The site on the putative Fis-like DNA-binding protein from Spiribacter posed a mixed chemical problem. Its largely helical surface set methionine, tyrosine and aliphatic side chains among charged groups, so an antibody had to cover nonpolar patches while accommodating their polar neighbours.

Target sequence: MEDESAPERASVGPIRACVHDTVTAYFQHLDGQASHDLHRMVIEQAEAPLLEVVMRECAGNQTRAAAALGINRGTLRKKLRQYGLED

Starting antibody Fv: VH: QVQLQESGPGLVKPSETLSLTCTVSGGSVSSSDYFWGWIRQPPGKGLEWIGSILLVVFTNYNPSLKSRVTISVDTSKNQFSLKMNSMTAADTAVYYCARARRPGDRALFLVGLAYFDYWGQGTLVTVSS VL: QSALTQPPSVSGAPGQRVAISCTGSSANIGRRNNVHWYQQLPRTAPKLLIYGNSKRASGVPDRFSGSQSGTSASLVITGLQPEDEADYFCQSSNRVTDGVVFGTGTKVTVL

Predicted complex (target, then binder):
């Protein structure tokens, strides 16, 4: 019996559960040295696919994508450049 | 001085599970500086990326293989492993483990941007009844 | 899912220049520097040759060079040597899936 907390985990959203479980497992495997990059890694793993999917669903229209993401277009363009998604 | 060495069976029966291990020396599998990947090459054919793992727990897999592949890390042995279910003759290949790194300190932690700077020598896995 | 397209083979005499193309879609090859190249000698593992479109790995002679334009990348070997006879693979990404994608491979023959 690996997990008696299955009902509790089923009540949380998939993104929250994924981040919680992944970071918990990271610290369980940690052998005395914490990474200085954990925040950056987690945010980039989430943000890259978010931008990819929204840009695809908006057919590459940055104005529509920025509106869907709730950020201004200048911010979106900076992020797209950062993630190598600008076409 | 980083060295990678694959180990595991050279022969697997159809429908069974392949299990390979890569032993890393001269570096740490838990380092945030590197991704750890598995790549295969059918005889006389090209390279196919199977998947990679970062920081022990962040996995990314080739979508065409994702349903039957698991990559994991054993930090106590400084190893990472490949498990591939439901093997068929089409899975006969040389299997490589490899280390990947980002092109620079400011480069994103994205598997697709990384390059494989050290490779194991490869192990042939034949799927035959 | 599609591999990057490379010519199956190219050849040249010693001292000549050969070029190997690597073509993908905008999801594979585009802005900002993610094409890498590997040399594979017969019966050996691949070896990193070029990373980040154009940067040579340690110990790689300067007769090897890489470039990228649009959805294509190129590996050029000048002053072709007998030891350059090998298979060459490009690598890039699928930015939609964050996956690694290899090219189909090019056999370089030294005449």
């Amino acid at each position: 019996m690996e997990d008696e907390s299955a009902p509790e985990r089923a009540s949380v959203g998939p993104i929250r559960a994924c981040v919680h479980d992944t970071v918990t497992a990271y610290f369980q495997h940690l052998d005395g040295q914490a990474s200085h990059d954990l925040h950056r890694m987690v945010i980039e793993q989430a943000e890259a696919p978010l931008l990819e999917v929204v840009m695809r669903e908006c057919a590459g229209n940055q104005t529509r994508a920025a509106a869907a993401l709730g950020i201004n277009r200048g911010t979106l363009r900076k992020k797209l450049r950062q993630y190598g998604l600008e076409d | 001085q980083v060295q990678l060495q694959e180990s595991g069976p050279g022969l697997v029966k159809p429908s069974e599970t392949l299990s390979l291990t890569c032993t890393v020396s001269g570096g740490s599998v838990s380092s945030s500086d590197y991704f750890w990947g598995w790549i295969r090459q059918p005889p006389g054919k090209g390279l196919e990326w199977i998947g990679s793992i970062l920081l022990v727990v962040f996995t990314n897999y080739n979508p065409s293989l994702k349903s039957r592949v698991t990559i994991s890390v054993d930090t106590s042995k400084n190893q990472f492993s490949l498990k591939m279910n439901s093997m068929t003759a089409a899975d006969t290949a040389v299997y490589y483990c490899a280390r990947a790194r980002r092109p620079g300190d400011r480069a994103l932690f994205l598997v697709g941007l990384a390059y494989f700077d050290y490779w194991g020598q490869g192990t042939l896995v034949t799927v035959s009844s | 899912q599609s591999a990057l397209t490379q010519p199956p083979s190219v050849s040249g005499a010693p001292g000549q220049r050969v070029a190997i193309s690597c073509t993908g879609s905008s999801a594979n090859i585009g802005r900002r520097n993610n094409v890498h190249w590997y040399q594979q000698l017969p019966r050996t593992a691949p070896k990193l040759l070029i990373y980040g479109n154009s940067k040579r790995a340690s110990g790689v002679p300067d007769r090897f060079s890489g470039s990228q334009s649009g959805t294509s990348a190129s590996l050029v070997i000048t002053g072709l040597q007998p030891e350059d006879e090998a298979d060459y693979f490009c690598q890039s990404s699928n930015r939609v899936t964050d996956g690694v994608v290899f090219g189909t491979g090019t056999k370089v023959t030294v005449l």

All structures were modelled, and every statement about binding is a prediction drawn from those models rather than a measurement. Numbering is sequential along each chain. Antibody residues are marked VH or VL, and unmarked residues belong to the target. Each trial was compared with the parent, the best design up to that point.

## Trial 1: VH A107V

VH Ala107, in CDR-H3, formed a backbone hydrogen bond with Arg40 and was replaced by valine. The mutation was expected to reduce affinity, and the parent was kept. No reliable binding mode emerged. Valine branches close to the main chain and may have hindered the loop conformation that met Arg40.

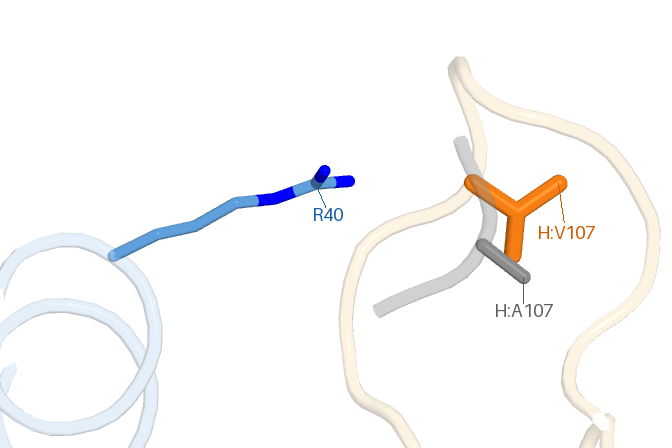
VH A107V is shown beside Arg40, with the old side chain gray, the new one orange and the target blue, as in all close-ups. Here and below, any dashes link polar atoms that lie close in one sampled model; the text follows the consensus of the predictions, so the two can differ.

## Trial 2: VH R102F and L110W

Two CDR-H3 positions became aromatic: VH Arg102, which lay near the like charge of Arg40, and VH Leu110, which grazed Ala48 and Tyr83. The pair came out behind in the prediction and was dropped. The complex could not be modelled with confidence. Any relief of charge repulsion may have been outweighed by added bulk, although neither mutation was tested alone.

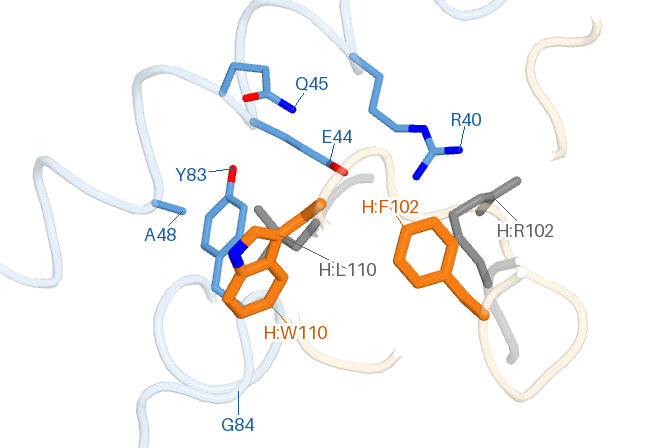
VH R102F and L110W are shown with target residues including Arg40, Ala48 and Tyr83.

## Trial 3: VH S32A and A107V

VH Ser32, in CDR-H1, hydrogen-bonded to Ser35 and Asp37. Its replacement by alanine was combined with valine at VH Ala107, a backbone partner of Arg40. Affinity was expected to fall, so the parent stood. The binding mode was again uncertain. Because A107V had done the same alone, the cost of removing the serine hydroxyl could not be judged.

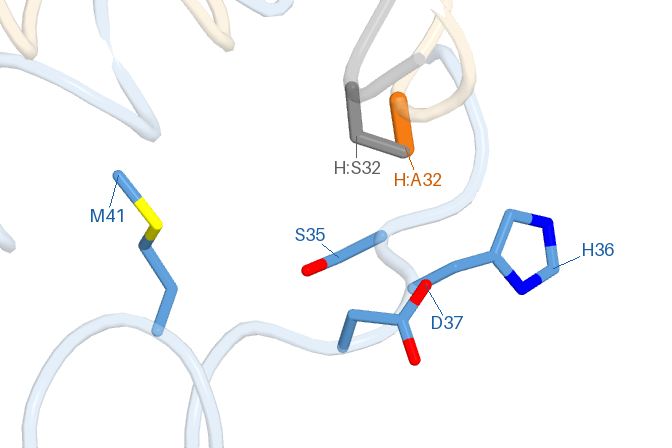
VH S32A is shown with Ser35, His36, Asp37 and Met41.

## Trial 4: VH V56I

VH Val56, in CDR-H2, rested against His29 and was lengthened to isoleucine. The variant came out about level in the prediction and was not adopted. VH Ile56 reached Tyr26 and Leu30 as well as His29. Elsewhere, VH Ser30 gained a hydrogen bond to Gln33 and VH Phe58 met Met41, while VH Leu55 left Ser35. The position apparently had room for a larger group, but the added contacts brought no clear benefit.

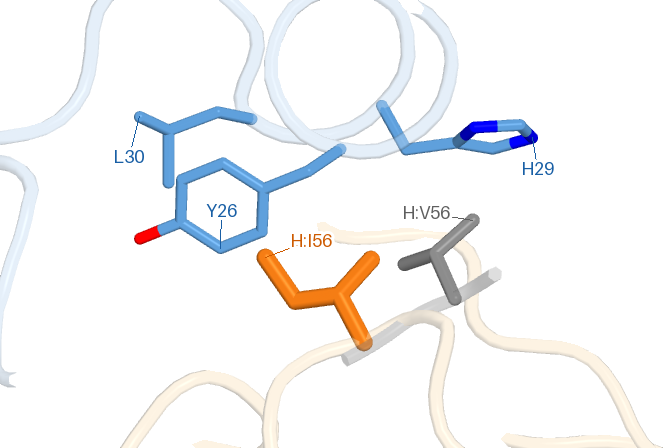
VH V56I is shown with Tyr26, His29 and Leu30.

## Trial 5: VL N33Q

VL Asn33, in CDR-L1, had no persistent contact with the target and was extended to glutamine. Predicted affinity was essentially unchanged, and the parent remained. The longer amide also found no steady partner, which probably explains the result. A new contact between VH Thr75 and Asp31 made no evident difference.

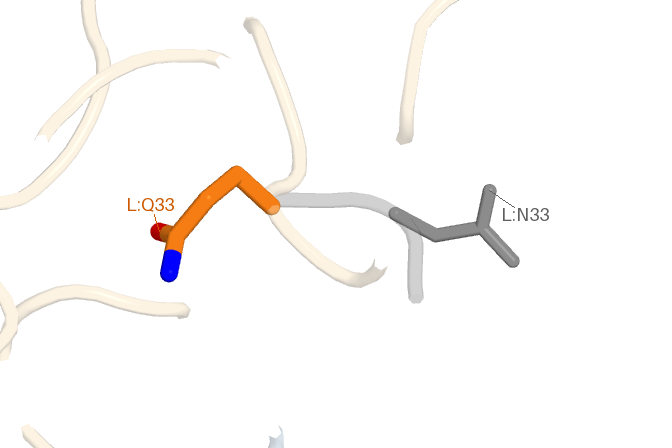
VL N33Q is shown, with no target residue near enough to be drawn.

## Trial 6: VH L108R and F109V

In CDR-H3, VH Leu108 lay against Glu44, Gln82 and Tyr83. VH Phe109 covered Asp37, Arg40 and Met41 and made backbone hydrogen bonds with Glu44 and Gln45. Changing them to arginine and valine left the design roughly even with the parent in the prediction, and neither was retained.

VH Arg108 packed against Met41 and the like-charged Arg40 and made a backbone hydrogen bond with Glu44, while VH Val109 touched Met41, Glu44 and Gln45. VH Ala107 gained packing and a main-chain hydrogen bond with Gln82. CDR-H2 gained Gln45 but lost contacts with Ser35, Leu38 and Met41. The interface seemed to have rearranged with gains and losses in balance.

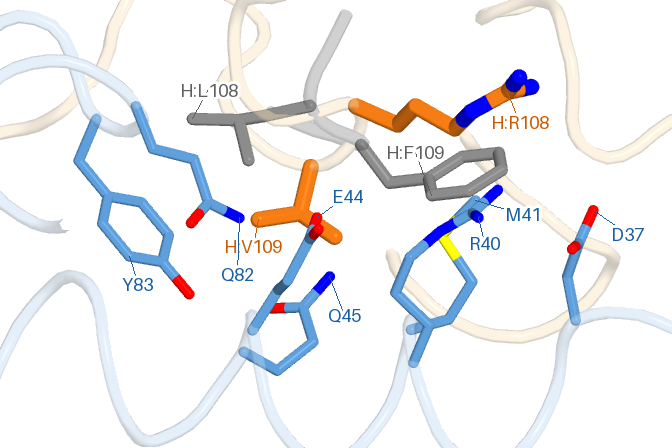
VH L108R and F109V are shown with target residues including Arg40, Met41, Glu44 and Tyr83.

## Trial 7: VH D105W and L108P

VH Asp105, which made a backbone hydrogen bond with Arg40, became tryptophan. VH Leu108, packed against Glu44, Gln82 and Tyr83, became proline. Together these mutations were expected to enhance affinity, and the variant became the parent.

VH Trp105 kept the backbone bond, and VH Pro108 packed only on Tyr83. VH Leu55 gained Leu38 and VH Phe58 gained Met41, while VH Val57 lost Thr22. Proline restricts backbone rotation and may have steadied CDR-H3, but the contacts offered no clear explanation, and neither mutation could be credited separately.

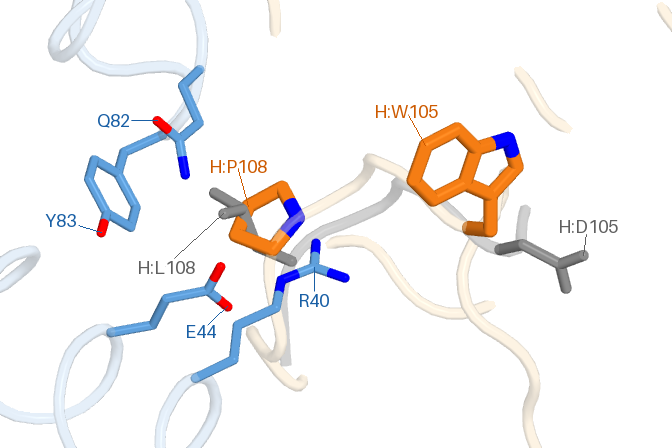
VH D105W and L108P are shown with Arg40, Glu44, Gln82 and Tyr83.

## Trial 8: VH W105G and P108R

VH Trp105, bonded through its backbone to Arg40, was changed to glycine, and VH Pro108, resting on Tyr83, to arginine. This variant came out far behind in the prediction and was discarded. It had no dependable placement on the target. Arginine had been tolerated here in trial 6, with different neighbours, so the loss may reflect the flexibility of a loop that both gained glycine and lost proline.

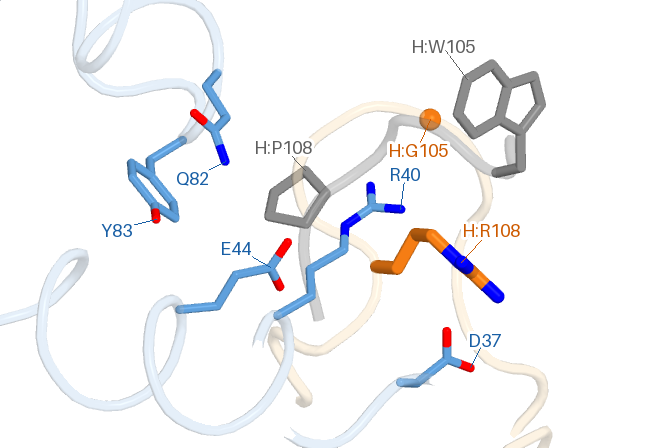
VH W105G and P108R are shown with target residues including Arg40, Glu44 and Tyr83.

## Trial 9: VH A107G and P108L

Glycine replaced VH Ala107, a backbone partner of Arg40, and leucine returned in place of VH Pro108, which touched Tyr83. A large reduction in affinity was expected, and the parent was retained. Modelling did not settle on a convincing complex. Leucine had been compatible with the starting interface, so a loosened backbone was again a plausible cause, though the two effects were not separated.

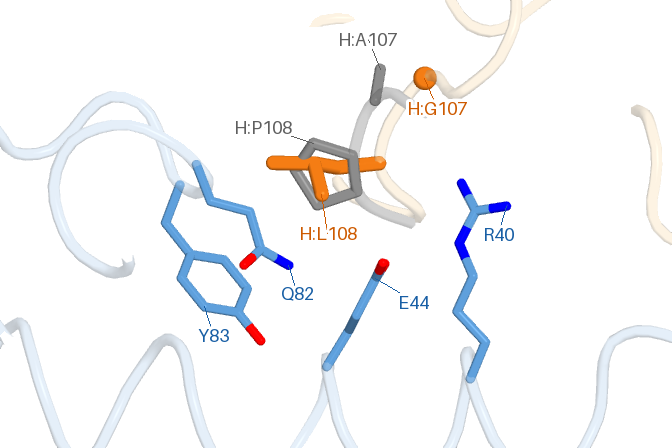
VH A107G and P108L are shown with Arg40, Glu44, Gln82 and Tyr83.

## Trial 10: VH R106W and F109V

VH Arg106, another backbone partner of Arg40, became tryptophan. VH Phe109, which spanned Asp37, Arg40 and Met41 and bonded to Glu44 and Gln45, became valine. The prediction placed the pair well behind the parent, and it was set aside. No trustworthy binding geometry was found. Valine had been tolerated in trial 6, suggesting that the tryptophan or the altered loop context contributed.

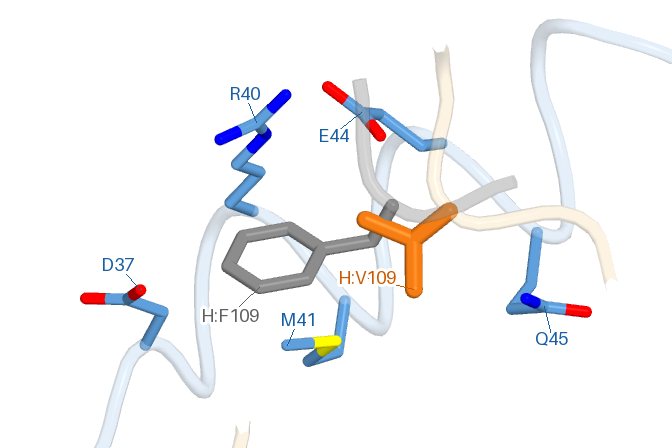
VH F109V is shown with Asp37, Arg40, Met41, Glu44 and Gln45.

## Trial 11: VH F116L and VL N33Q

VH Phe116, in CDR-H3, had no steady target contact and became leucine. VL Asn33, which in this parent brushed Gly84, became glutamine. The combination came out ahead in the prediction and was carried forward.

VL Gln33 hydrogen-bonded to the backbone of Gly84, while VH Leu116 stayed off the target. VH Val57 regained Thr22 and VH Leu110 packed against Ala48. Packing of VH Ser32 on Asp37 and VH Leu55 on Leu38 was lost, as was a hydrogen bond from VH Thr75 to the His29 backbone. Glutamine's reach may have helped, but it had been neutral in trial 5, so the changed parent or an indirect effect of F116L may have mattered.

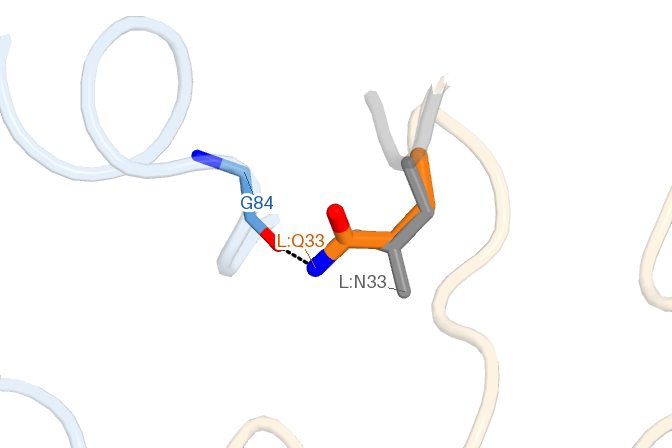
VL N33Q is shown beside Gly84.

## Trial 12: VH L55R and F109Y

VH Leu55, in CDR-H2, packed against Tyr26, Ser35 and Met41 and became arginine. VH Phe109, lying across Asp37, Arg40 and Met41, gained a hydroxyl as tyrosine. These mutations were expected to reduce affinity sharply and were not kept. The model gave no credible arrangement of the complex. Both added polarity near Met41, where burial would probably be costly, but their shares were unknown.

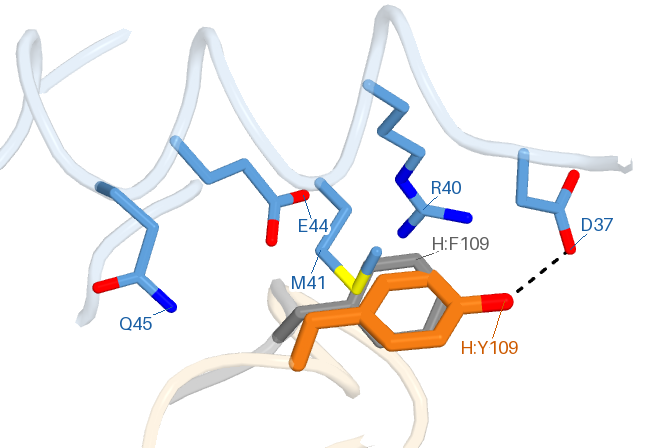
VH F109Y is shown with Asp37, Arg40, Met41, Glu44 and Gln45.

## Trial 13: VH L54K

VH Leu54, in CDR-H2, packed against Met41 and was replaced by lysine. This single mutation came out far behind in the prediction, leaving the parent in place. The antibody could no longer be positioned reliably. The likely reason was that a charged amine, which favors water, suited the methionine surface poorly.

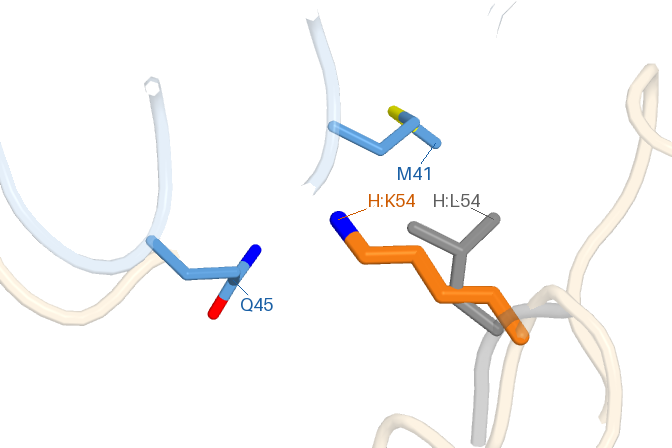
VH L54K is shown with Met41 and Gln45.

## Trial 14: VH L55A

VH Leu55, in contact with Tyr26, Ser35 and Met41, was shortened to alanine. The mutation was expected to enhance affinity and passed into the parent. VH Ala55 kept Tyr26 and Met41 but no longer reached Ser35, and VH Ser32 gained packing against Met41. A small nonpolar group apparently sufficed and may have let the neighbouring loop settle against the methionine.

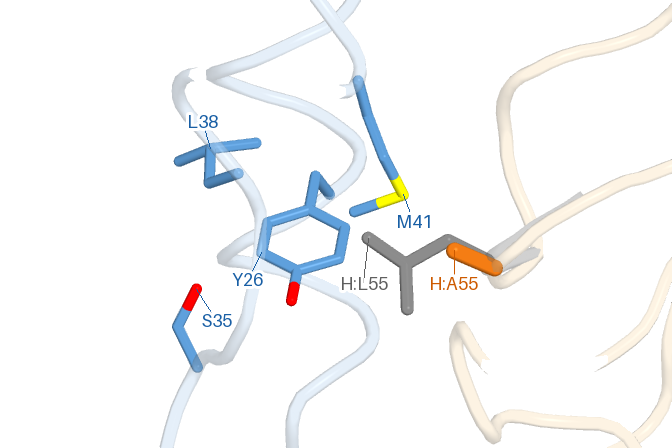
VH L55A is shown with Tyr26, Ser35, Leu38 and Met41.

## Trial 15: VH F58I and F109L

Two aromatic rings became aliphatic: VH Phe58 in CDR-H2, which covered Thr22, Met41 and Val42, and VH Phe109, which covered Asp37, Arg40 and Met41. Predicted affinity dropped substantially, and the parent was kept.

VH Ile58 touched only Met41 and Gln45. VH Leu109 retained Met41 and the backbone bonds with Glu44 and Gln45 but lost Asp37 and Arg40. CDR-H1 gained hydrogen bonds to Gln33 and His36, while VH Ser32 lost Asp37 and Met41. Reduced coverage probably outweighed the new bonds, although trial 6 suggested that the ring at VH position 109 was not always indispensable.

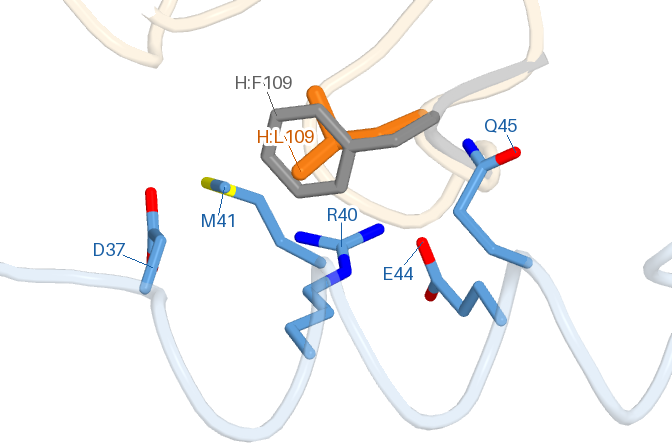
VH F109L is shown with Asp37, Arg40, Met41, Glu44 and Gln45.

## Final design

The best design came from trial 14 and carried VH L55A, D105W, L108P and F116L with VL N33Q. It came out far ahead of the start in the prediction, and its interface was modelled with moderate confidence.

Final sequence: VH: QVQLQESGPGLVKPSETLSLTCTVSGGSVSSSDYFWGWIRQPPGKGLEWIGSILAVVFTNYNPSLKSRVTISVDTSKNQFSLKMNSMTAADTAVYYCARARRPGWRAPFLVGLAYLDYWGQGTLVTVSS VL: QSALTQPPSVSGAPGQRVAISCTGSSANIGRRQNVHWYQQLPRTAPKLLIYGNSKRASGVPDRFSGSQSGTSASLVITGLQPEDEADYFCQSSNRVTDGVVFGTGTKVTVL

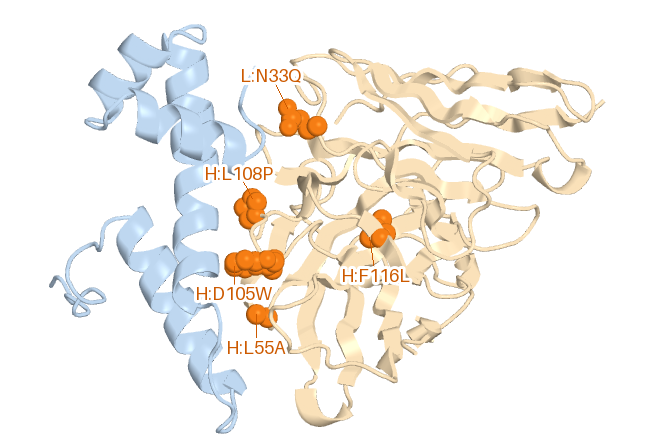
The final complex is shown with the target pale blue, the antibody pale orange and side chains that differ from the start as orange spheres.

The predictions favored nonpolar coverage of Met41 and the adjoining Thr22, Ala25, Tyr26, His29 and Val42. This came from leucine at VH position 54, a small alanine at 55, valines at 56 and 57, and phenylalanines at 58 and 109. They also favored a CDR-H3 in which VH Trp105, Arg106 and Ala107 made backbone hydrogen bonds with Arg40, VH Phe109 did so with Glu44 and Gln45, and VH Pro108 and Leu110 rested on Tyr83.

Polar groups served at the margins, where VH Ser32 bonded to Asp37 and VL Arg31 and Arg95 formed salt bridges with Asp87, although their individual value was not established. The bond from VL Gln33 to Gly84 was not evident in the final model.

The predictions argued against lysine at VH position 54 and valine at 107. On the evidence of paired mutations only, they also discouraged added polarity near Met41, glycine or further aromatic bulk in this CDR-H3, and removal of both phenylalanine rings at once.